# Mutating a minibinder against a DUF3368 domain-containing protein

The target was a DUF3368 domain-containing protein from Campylobacterales, possibly a single domain of it.

Target sequence: MALIISDTTTPIILAKTNHLNLLSNFVETVYIPPAVKRELSQKNDGVKEAIERVGFIKVKEISDQNILDEVTSANLDRGEIEAISLALETGLDLIIDERLGRRYAQSKNINIMGLLGILKINLVNGFISYVELLYMLEEFKEVGFRLNPRLEKSFLDSVVGLK

Starting binder: MSLLEMVKDEEAKEKLKKKLKEIFKKITGYKDVRVVVFEDEGIVHIRFKAKNDKGDRLEVMIEIPVPEN

A model of the two together, with the target as the first chain:
């Protein structure tokens, strides 16, 4: 099973907090589009090296130019355009957190999730405890994850019954 | 203001984390320190993660049961 990541934010947060394993707990392979790999390569913060070291994160090229042309018209950033195009081409689930990109992907019936969804899947499958989830969420905030307090409360309410 | 009240108020929590970080640096000599604080079911969880210029790492976890009243 595999999924696609649409931006650099999720891999940066997971790499900086040393929690990239949250992805490999439930998928065998994570694909990133070329644009996301290029953005990660231009940062000098060790994240690219951490991502390459784990072995399950791979670059995947878009092969369907018709799909790519259609998505390019959606006025999204390049990483999102490429990731959504890959999701349409492959049928794989997509990690995407930016509001307009999420709306576009949903309009195309792509299954989407965000960083909070990754935490929830790990909790549901027993890879992490509820206290570990709380701890990780706070660690994510320390490295730049921005989370609306109402969304945070709603998320925590949705998972408290699973502990 | 009680510990529980400090952790539940975001502004007070940030001030608490800053003070905890400063104290931890002074006691341990580590300069690169991160502090995480949250409450769950009447327990305040505090974790320090620190490293020095040599790459040595220190992690300390504290759990403080607090009454709600």
């Amino acid at each position: 099973m595999a999924l696609i990541i649409s931006d650099t934010t999720t891999p940066i947060i997971l790499a900086k907090t040393n929690h990239l394993n949250l992805l490999s707990n439930f998928v065998e392979t994570v694909y990133i589009p070329p644009a996301v790999k290029r953005e990660l390569s231009q940062k000098n913060d060790g994240v690219k090296e951490a991502i390459e070291r784990v072995g399950f994160i791979k670059v995947k090229e878009i092969s369907d130019q018709n799909i790519l042309d259609e998505v390019t018209s959606a006025n999204l950033d390049r990483g999102e355009i490429e990731a959504i195009s890959l999701a349409l081409e492959t049928g794989l689930d997509l990690i995407i957190d930016e509001r307009l990109g999420r709306r576009y992907a949903q309009s195309k019936n792509i299954n989407i999730m965000g960083l909070l969804g990754i935490l929830k899947i790990n909790l549901v499958n027993g890879f992490i405890s509820y206290v570990e989830l709380l701890y990780m969420l706070e660690e994510f905030k320390e490295v730049g994850f921005r989370l609306n307090p109402r969304l945070e409360k709603s998320f925590l309410d949705s998972v408290v019954g699973l502990k | 203001m009680s510990l529980l009240e400090m952790v539940k108020d975001e502004e007070a929590k940030e001030k608490l984390k800053k003070k905890l970080k400063e104290i931890f640096k002074k006691i341990t000599g580590y300069k690169d320190v991160r502090v995480v604080v949250f409450e769950d079911e009447g327990i305040v969880h505090i974790r320090f993660k620190a490293k020095n210029d040599k790459g040595d790492r220190l992690e300390v976890m504290i759990e403080i049961p607090v009454p709600e009243n």

All structures and effects on binding here were computed, not measured, and reflect how a structure prediction model judged the interface.

## Lys13 to Arg and Lys49 to Tyr

Changing the binder's Lys13 to Arg and Lys49 to Tyr gave a mutant that ranked worse than the starting design, the initial reference. Lys13, on helix 2, had formed a salt bridge with target Glu138, and Lys49, on strand 2, with target Glu139. The mutant could not be placed reliably. Losing the charge at position 49 was a plausible cost, but the mutations were not separated.

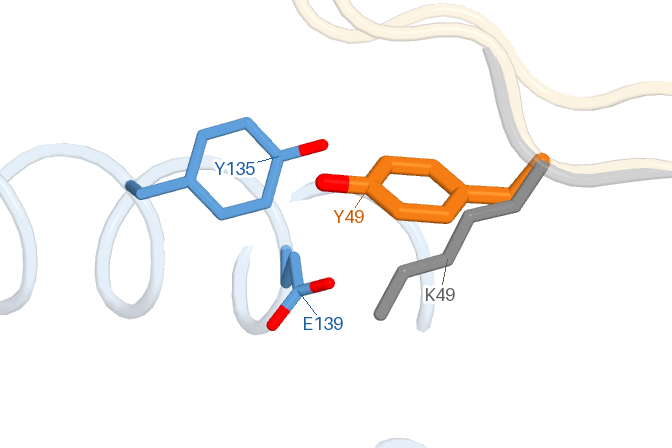
Lys49 to Tyr, overlaid on the reference pose, with the old side chain in gray, the new one in orange, and target Tyr135 and Glu139 in blue. The close-ups each come from a single predicted structure, whose polar contacts are dashed; a bond that most other predictions lack is treated as absent in the text.

## Val35 to Tyr and His45 to Ala

The predicted effect of Val35 to Tyr with His45 to Ala was negative. Val35, on strand 1, had only grazed target Glu142, while His45, on strand 2, had rested against target Val131. With no trustworthy pose, added bulk at one site could not be distinguished from lost packing at the other.

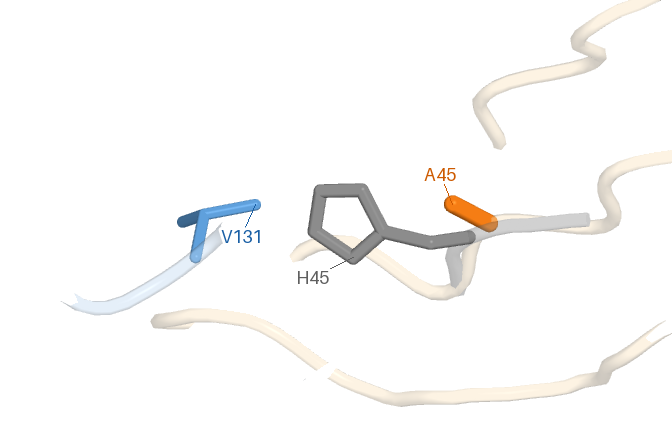
His45 to Ala, overlaid on the reference pose beside target Val131.

## Phe38 to Tyr

Phe38 to Tyr was predicted to be deleterious. This strand 1 ring had packed against target Val131, Leu134, Tyr135 and Glu138, and the mutant's placement was uncertain. Tyrosine adds only a hydroxyl, so this largely hydrophobic patch may have lacked the room or a hydrogen-bond partner for it.

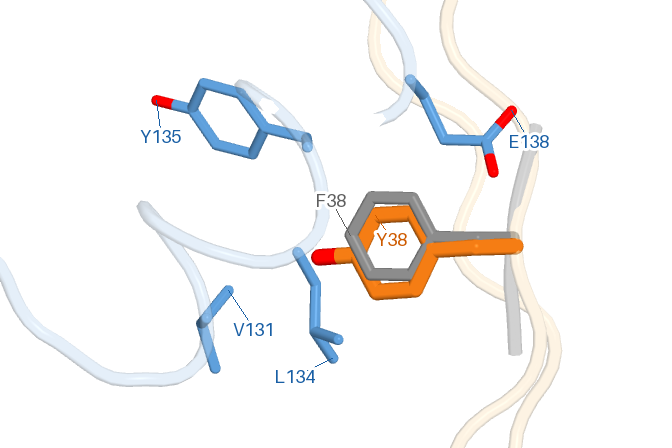
Phe38 to Tyr with target Val131, Leu134, Tyr135 and Glu138.

## Arg47 to Met

Arg47 to Met ranked better and became the reference. On strand 2, arginine had lain against target Tyr135, whereas methionine contacted both Tyr135 and Glu139. A flexible, nonpolar chain probably suited the ring and the aliphatic part of the glutamate. The gain came even though binder Val36 lost contact with target Tyr135, and binder Asp40 lost its salt bridge to target Lys163.

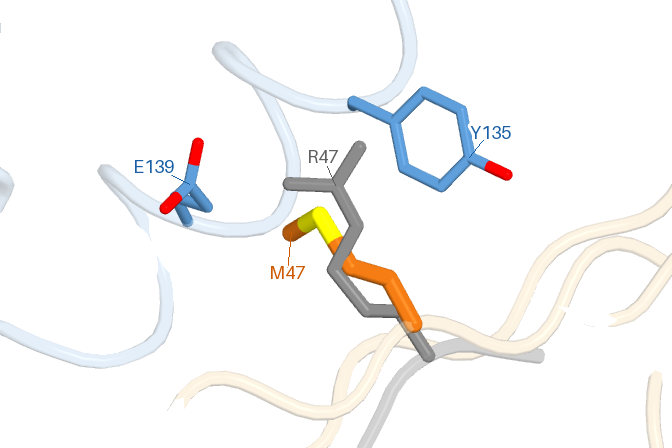
Arg47 to Met with target Tyr135 and Glu139.

## Val36 to Ile

Mutating Val36 to Ile had a negative predicted effect. The strand 1 valine had sat against target Glu138 and Glu139, and no dependable pose emerged with isoleucine. The site may have been too tight for an extra carbon.

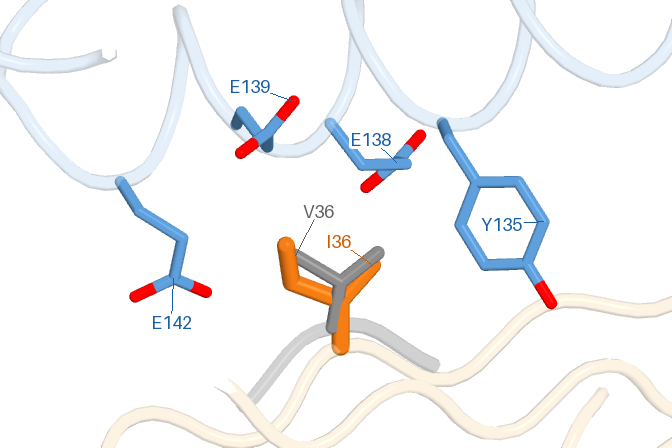
Val36 to Ile with target Tyr135, Glu138, Glu139 and Glu142.

## Lys13 to Phe

The Lys13 to Phe mutant ranked worse. Its contacts could not be assigned, but phenylalanine cannot reproduce lysine's salt bridge to target Glu138, and a hydrophobic ring was probably a poor neighbor for that carboxylate.

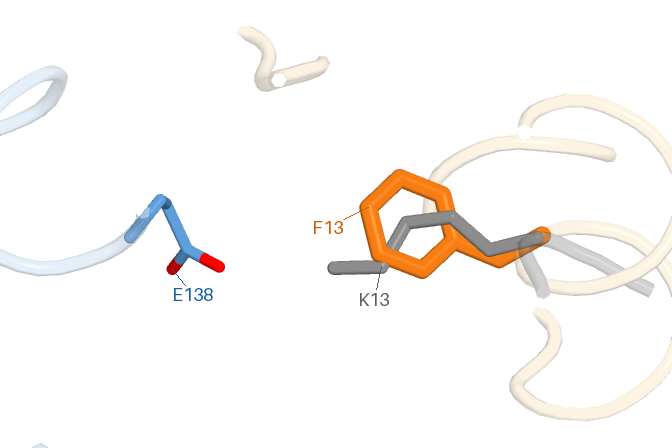
Lys13 to Phe beside target Glu138.

## Arg34 to Asp and Phe38 to Leu

Together, Arg34 to Asp and Phe38 to Leu were predicted to be strongly deleterious. Arg34, on strand 1, had hydrogen-bonded to the backbone of target Lys16 and leaned on target Glu142, while Phe38 had covered target Leu134, Tyr135 and Glu138. The mutant had no well-defined binding mode. Aspartate may have been repelled by the acidic surface, leucine may have covered too little of the patch, or both.

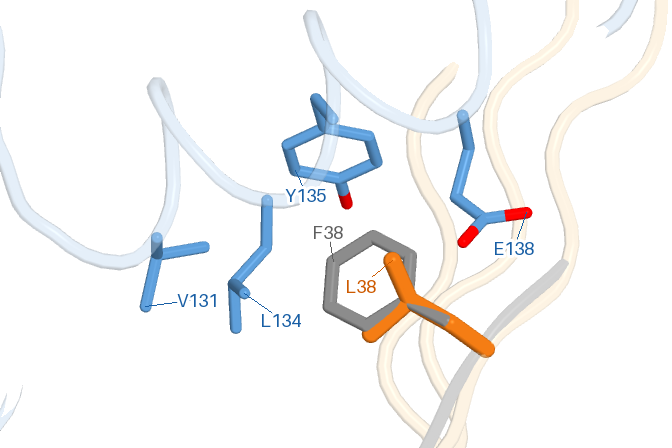
Phe38 to Leu, overlaid on the reference pose with target Val131, Leu134, Tyr135 and Glu138.

## Lys49 to Glu

Lys49 to Glu ranked far worse. Lysine had both packed against target Glu139 and paired with its charge. Although the new geometry was unresolved, the likely explanation was that an attraction had become a repulsion.

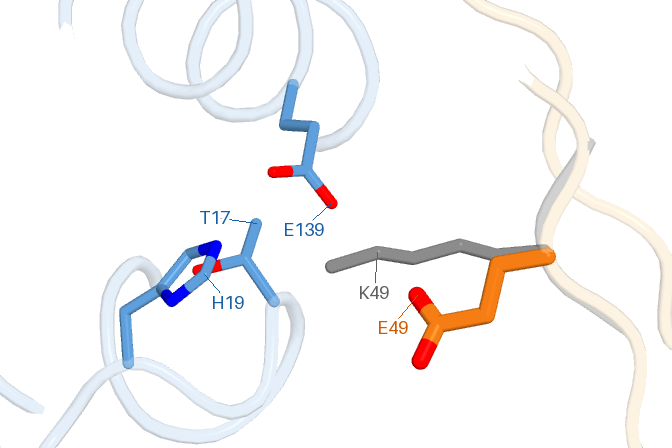
Lys49 to Glu, overlaid on the reference pose with target Thr17, His19 and Glu139.

## Val35 to Leu

For Val35 to Leu, the predicted effect was negative. Either side chain only brushed target Glu142, but the salt bridge from binder Lys13 to target Glu138 disappeared. The larger residue may have acted indirectly, by shifting the binder's own packing.

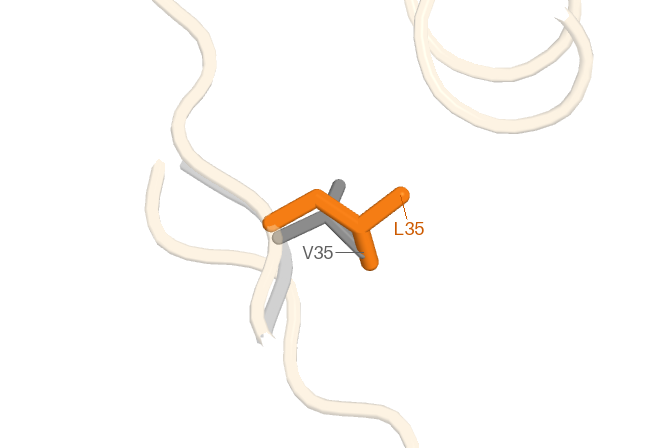
Val35 to Leu, with no target residue near enough to be drawn.

## Glu41 to Trp and His45 to Trp

Combining Glu41 to Trp with His45 to Trp had a strongly negative predicted effect. In the reference, the loop residue Glu41 had a salt bridge to target Lys163, and His45 lay against target Tyr135. The mutant could not be docked convincingly. Crowding by either large indole ring was a possible cause.

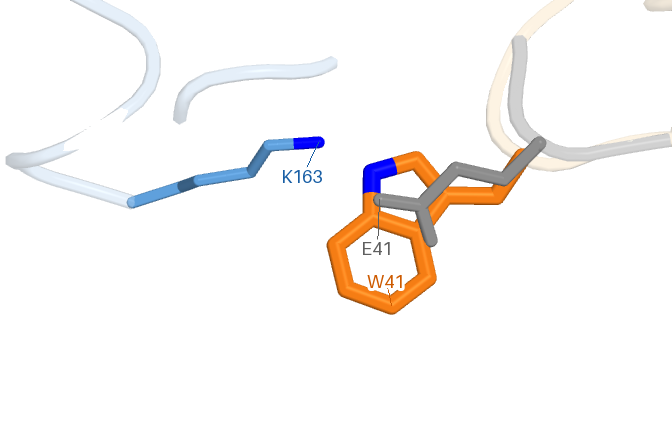
Glu41 to Trp, overlaid on the reference pose near target Lys163.

## Arg34 to Phe and Glu41 to Asp

Arg34 to Phe with Glu41 to Asp was predicted to be neutral, and neither was kept. Phe34 gave up the hydrogen bond to target Lys16 but packed against target Glu139 and Glu142. The shorter Asp41 lost the bridge to target Lys163, and binder Lys49 stopped packing against target Glu139. The ring's new contact may have offset these losses, or they may have mattered little.

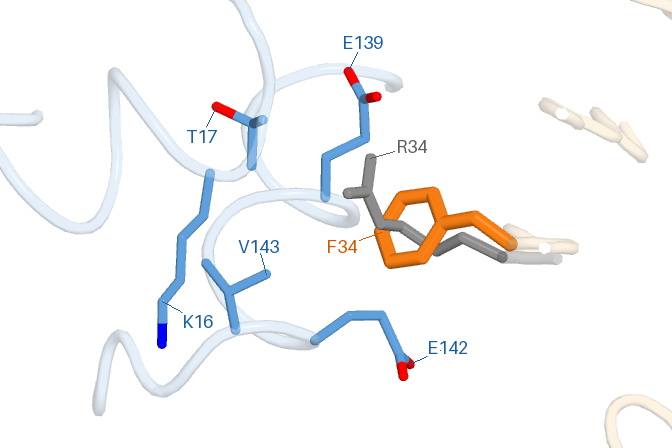
Arg34 to Phe with target Lys16, Thr17, Glu139, Glu142 and Val143.

## Lys21 to Arg and Asp40 to His

The predicted effect of Lys21 to Arg plus Asp40 to His was positive, and both entered the reference. On helix 2, Lys21 had made no lasting target contact, whereas arginine reached target Glu142 to form a salt bridge. On strand 1, Asp40 had touched target Leu134, and histidine extended that packing to Tyr130.

Either mutation could have driven the gain, and both made sense beside a glutamate-rich helix, since one added a charge pair and the other removed an acid. Meanwhile, target Glu138 lost its salt bridge with binder Lys13 and its packing with binder Phe38, so neither contact seemed indispensable.

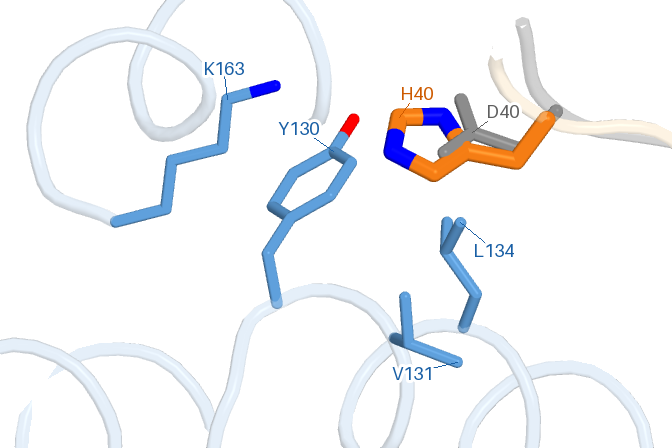
Asp40 to His with target Tyr130, Val131, Leu134 and Lys163.

## Glu41 to Asp

On its own, Glu41 to Asp left the ranking about the same, and the reference stood. By now Glu41 had no persistent target contact, and neither did aspartate. Binder Phe38 regained its packing against target Glu138 without an evident benefit.

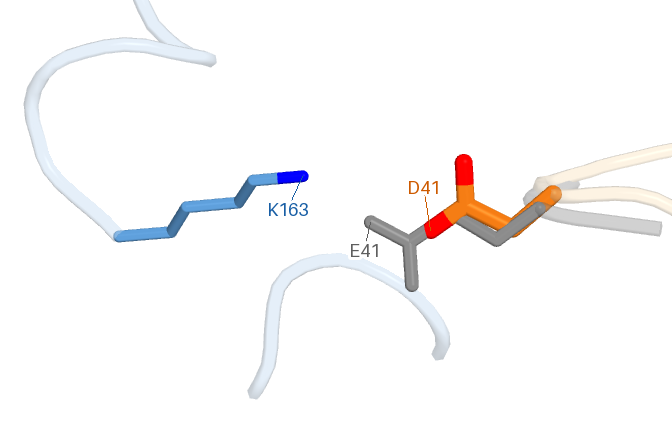
Glu41 to Asp with target Lys163.

## Glu41 to Arg and Arg57 to Lys

The mutant carrying Glu41 to Arg and Arg57 to Lys ranked worse. Arg41 gained a glancing contact with target Val160, and position 57, on strand 3, remained at the fringe of target Asn18. These contacts did not explain the decline.

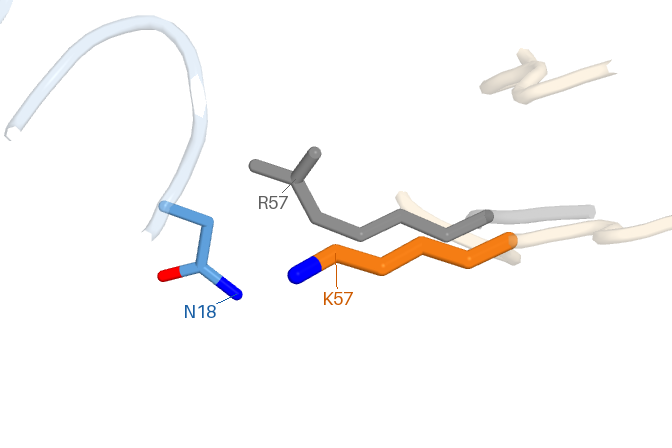
Arg57 to Lys near target Asn18.

## Lys13 to Ala and Val36 to Ala

Trimming Lys13 to Ala and Val36 to Ala was predicted to be highly deleterious. Position 13 lost its faint contact with target Glu138, while position 36 kept that target residue but lost Glu139.

The interface also rearranged. Binder Phe38 and His45 picked up target Val131, and binder Met61 settled against target Tyr135. Binder Arg34 lost its hydrogen bond to target Lys16, and binder Glu14 no longer sat near the like charge of target Glu142. The smaller side chains may have let the binder slip into a less favorable position.

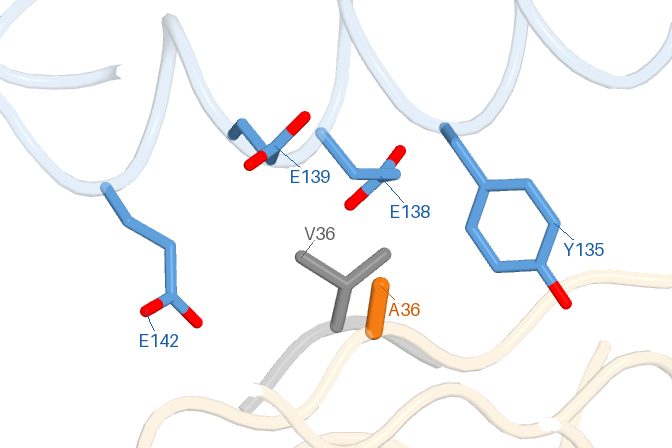
Val36 to Ala with target Tyr135, Glu138, Glu139 and Glu142.

## Met61 to Ile

Met61 to Ile was predicted to be beneficial and was carried forward. Both side chains, on strand 3, only skimmed target Tyr135, so the contacts offered no explanation. Beta-branched residues favor strands, and isoleucine may have steadied the sheet.

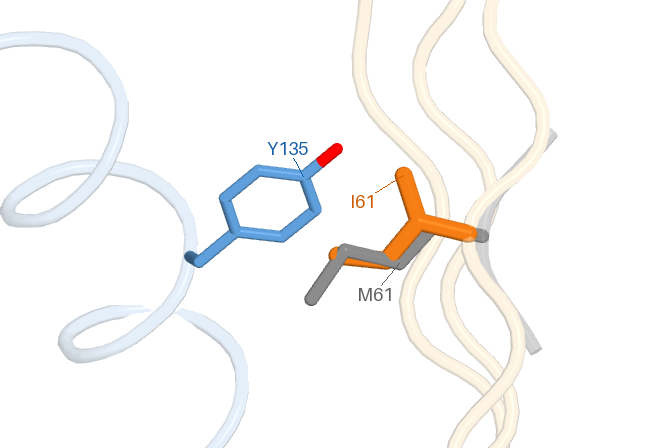
Met61 to Ile beside target Tyr135.

## Val36 to Arg and Ile61 to Met

Val36 to Arg, paired with the reversion Ile61 to Met, ranked far worse. Val36 had been nestled among target Tyr135, Glu138 and Glu139, with Ile61 just reaching that tyrosine, and the mutant yielded no credible pose. The reversion undid an earlier gain, and arginine was probably too large for position 36, despite the acids around it.

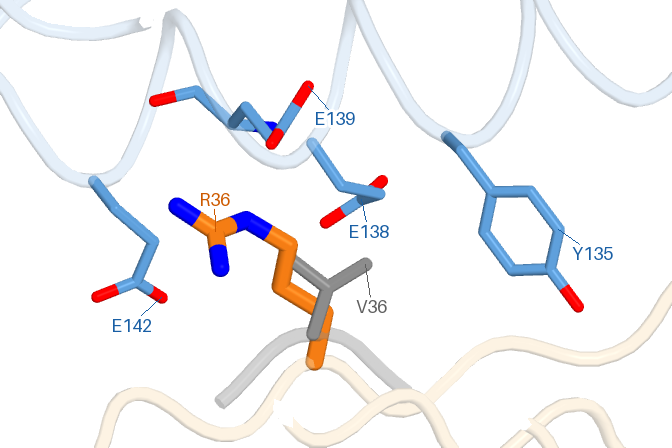
Val36 to Arg with target Tyr135, Glu138, Glu139 and Glu142.

## Val37 to Ala and Glu63 to Lys

With Val37 to Ala and Glu63 to Lys, the design ranked better and replaced the reference. On strand 1, Ala37 came marginally into contact with target Glu138, where valine had made no stable contact. Position 63, on strand 3, stayed at the edge of target Tyr135, and binder Lys13 recovered its salt bridge to target Glu138. A small adjustment in fit or a more positive charge near the acidic helix could have helped, but neither mutation was tested alone.

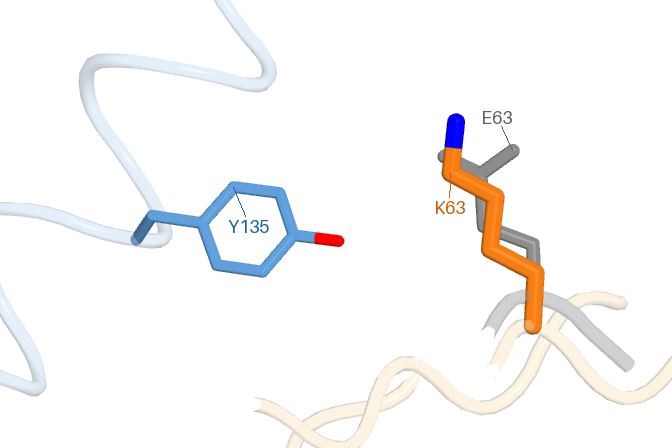
Glu63 to Lys beside target Tyr135.

## Ile61 to Val

The predicted effect of Ile61 to Val was neutral, so isoleucine stayed. In this reference Ile61 packed against target Tyr135, and valine did likewise, suggesting that either beta-branched side chain sufficed.

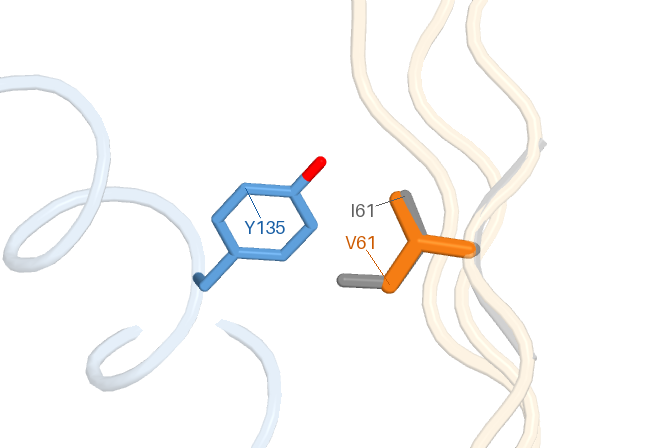
Ile61 to Val beside target Tyr135.

## The final design

The best design combined Lys21 to Arg, Val37 to Ala, Asp40 to His, Arg47 to Met, Met61 to Ile and Glu63 to Lys. It ranked far better than the starting binder, and its interface was predicted with confidence.

Final binder: MSLLEMVKDEEAKEKLKKKLREIFKKITGYKDVRVVAFEHEGIVHIMFKAKNDKGDRLEVIIKIPVPEN

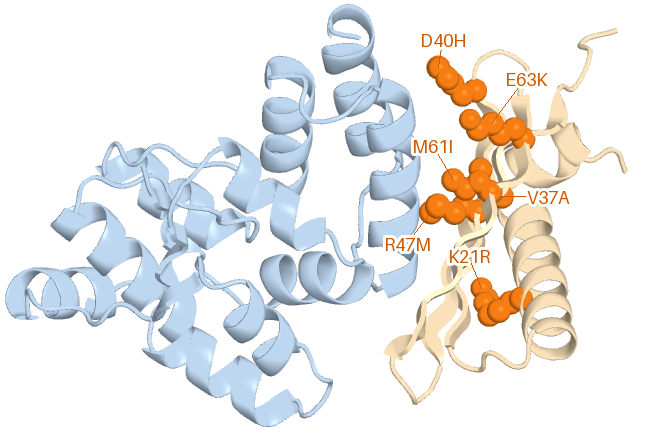
The final complex, with the target in pale blue, the binder in pale orange and the side chains that differ from the start as orange spheres.

## What the predictions favored for this target

The predictions favored a binder that matched both the hydrophobic and the acidic parts of the target's helical surface. Over target Tyr130, Leu134 and Tyr135, that meant nonpolar or ring-bearing side chains: binder Phe38, His40, His45, Met47 and Ile61, with His45 also hydrogen-bonding to target Tyr135. Phenylalanine was preferred to tyrosine at 38, methionine to arginine at 47, and a beta-branched residue at 61. At binder position 36, valine appeared to be the best-fitting size among those tried.

Around target Glu138, Glu139 and Glu142, the modelled interface relied on positive charge, with salt bridges from binder Lys13 to the first, Lys49 to the second, and Lys17 and Arg21 to the third. Binder Arg34 added a hydrogen bond to the backbone of target Lys16, although phenylalanine there was tolerated in a double mutant.

The predictions argued most clearly against an acid at binder position 49, and also against phenylalanine at 13, a hydroxyl on the ring at 38 and extra bulk at 35 or 36. Aspartate at 34, leucine at 38, tryptophan at 41 or 45 and alanine at 13 or 36 were also worth avoiding, though each was seen only alongside another mutation.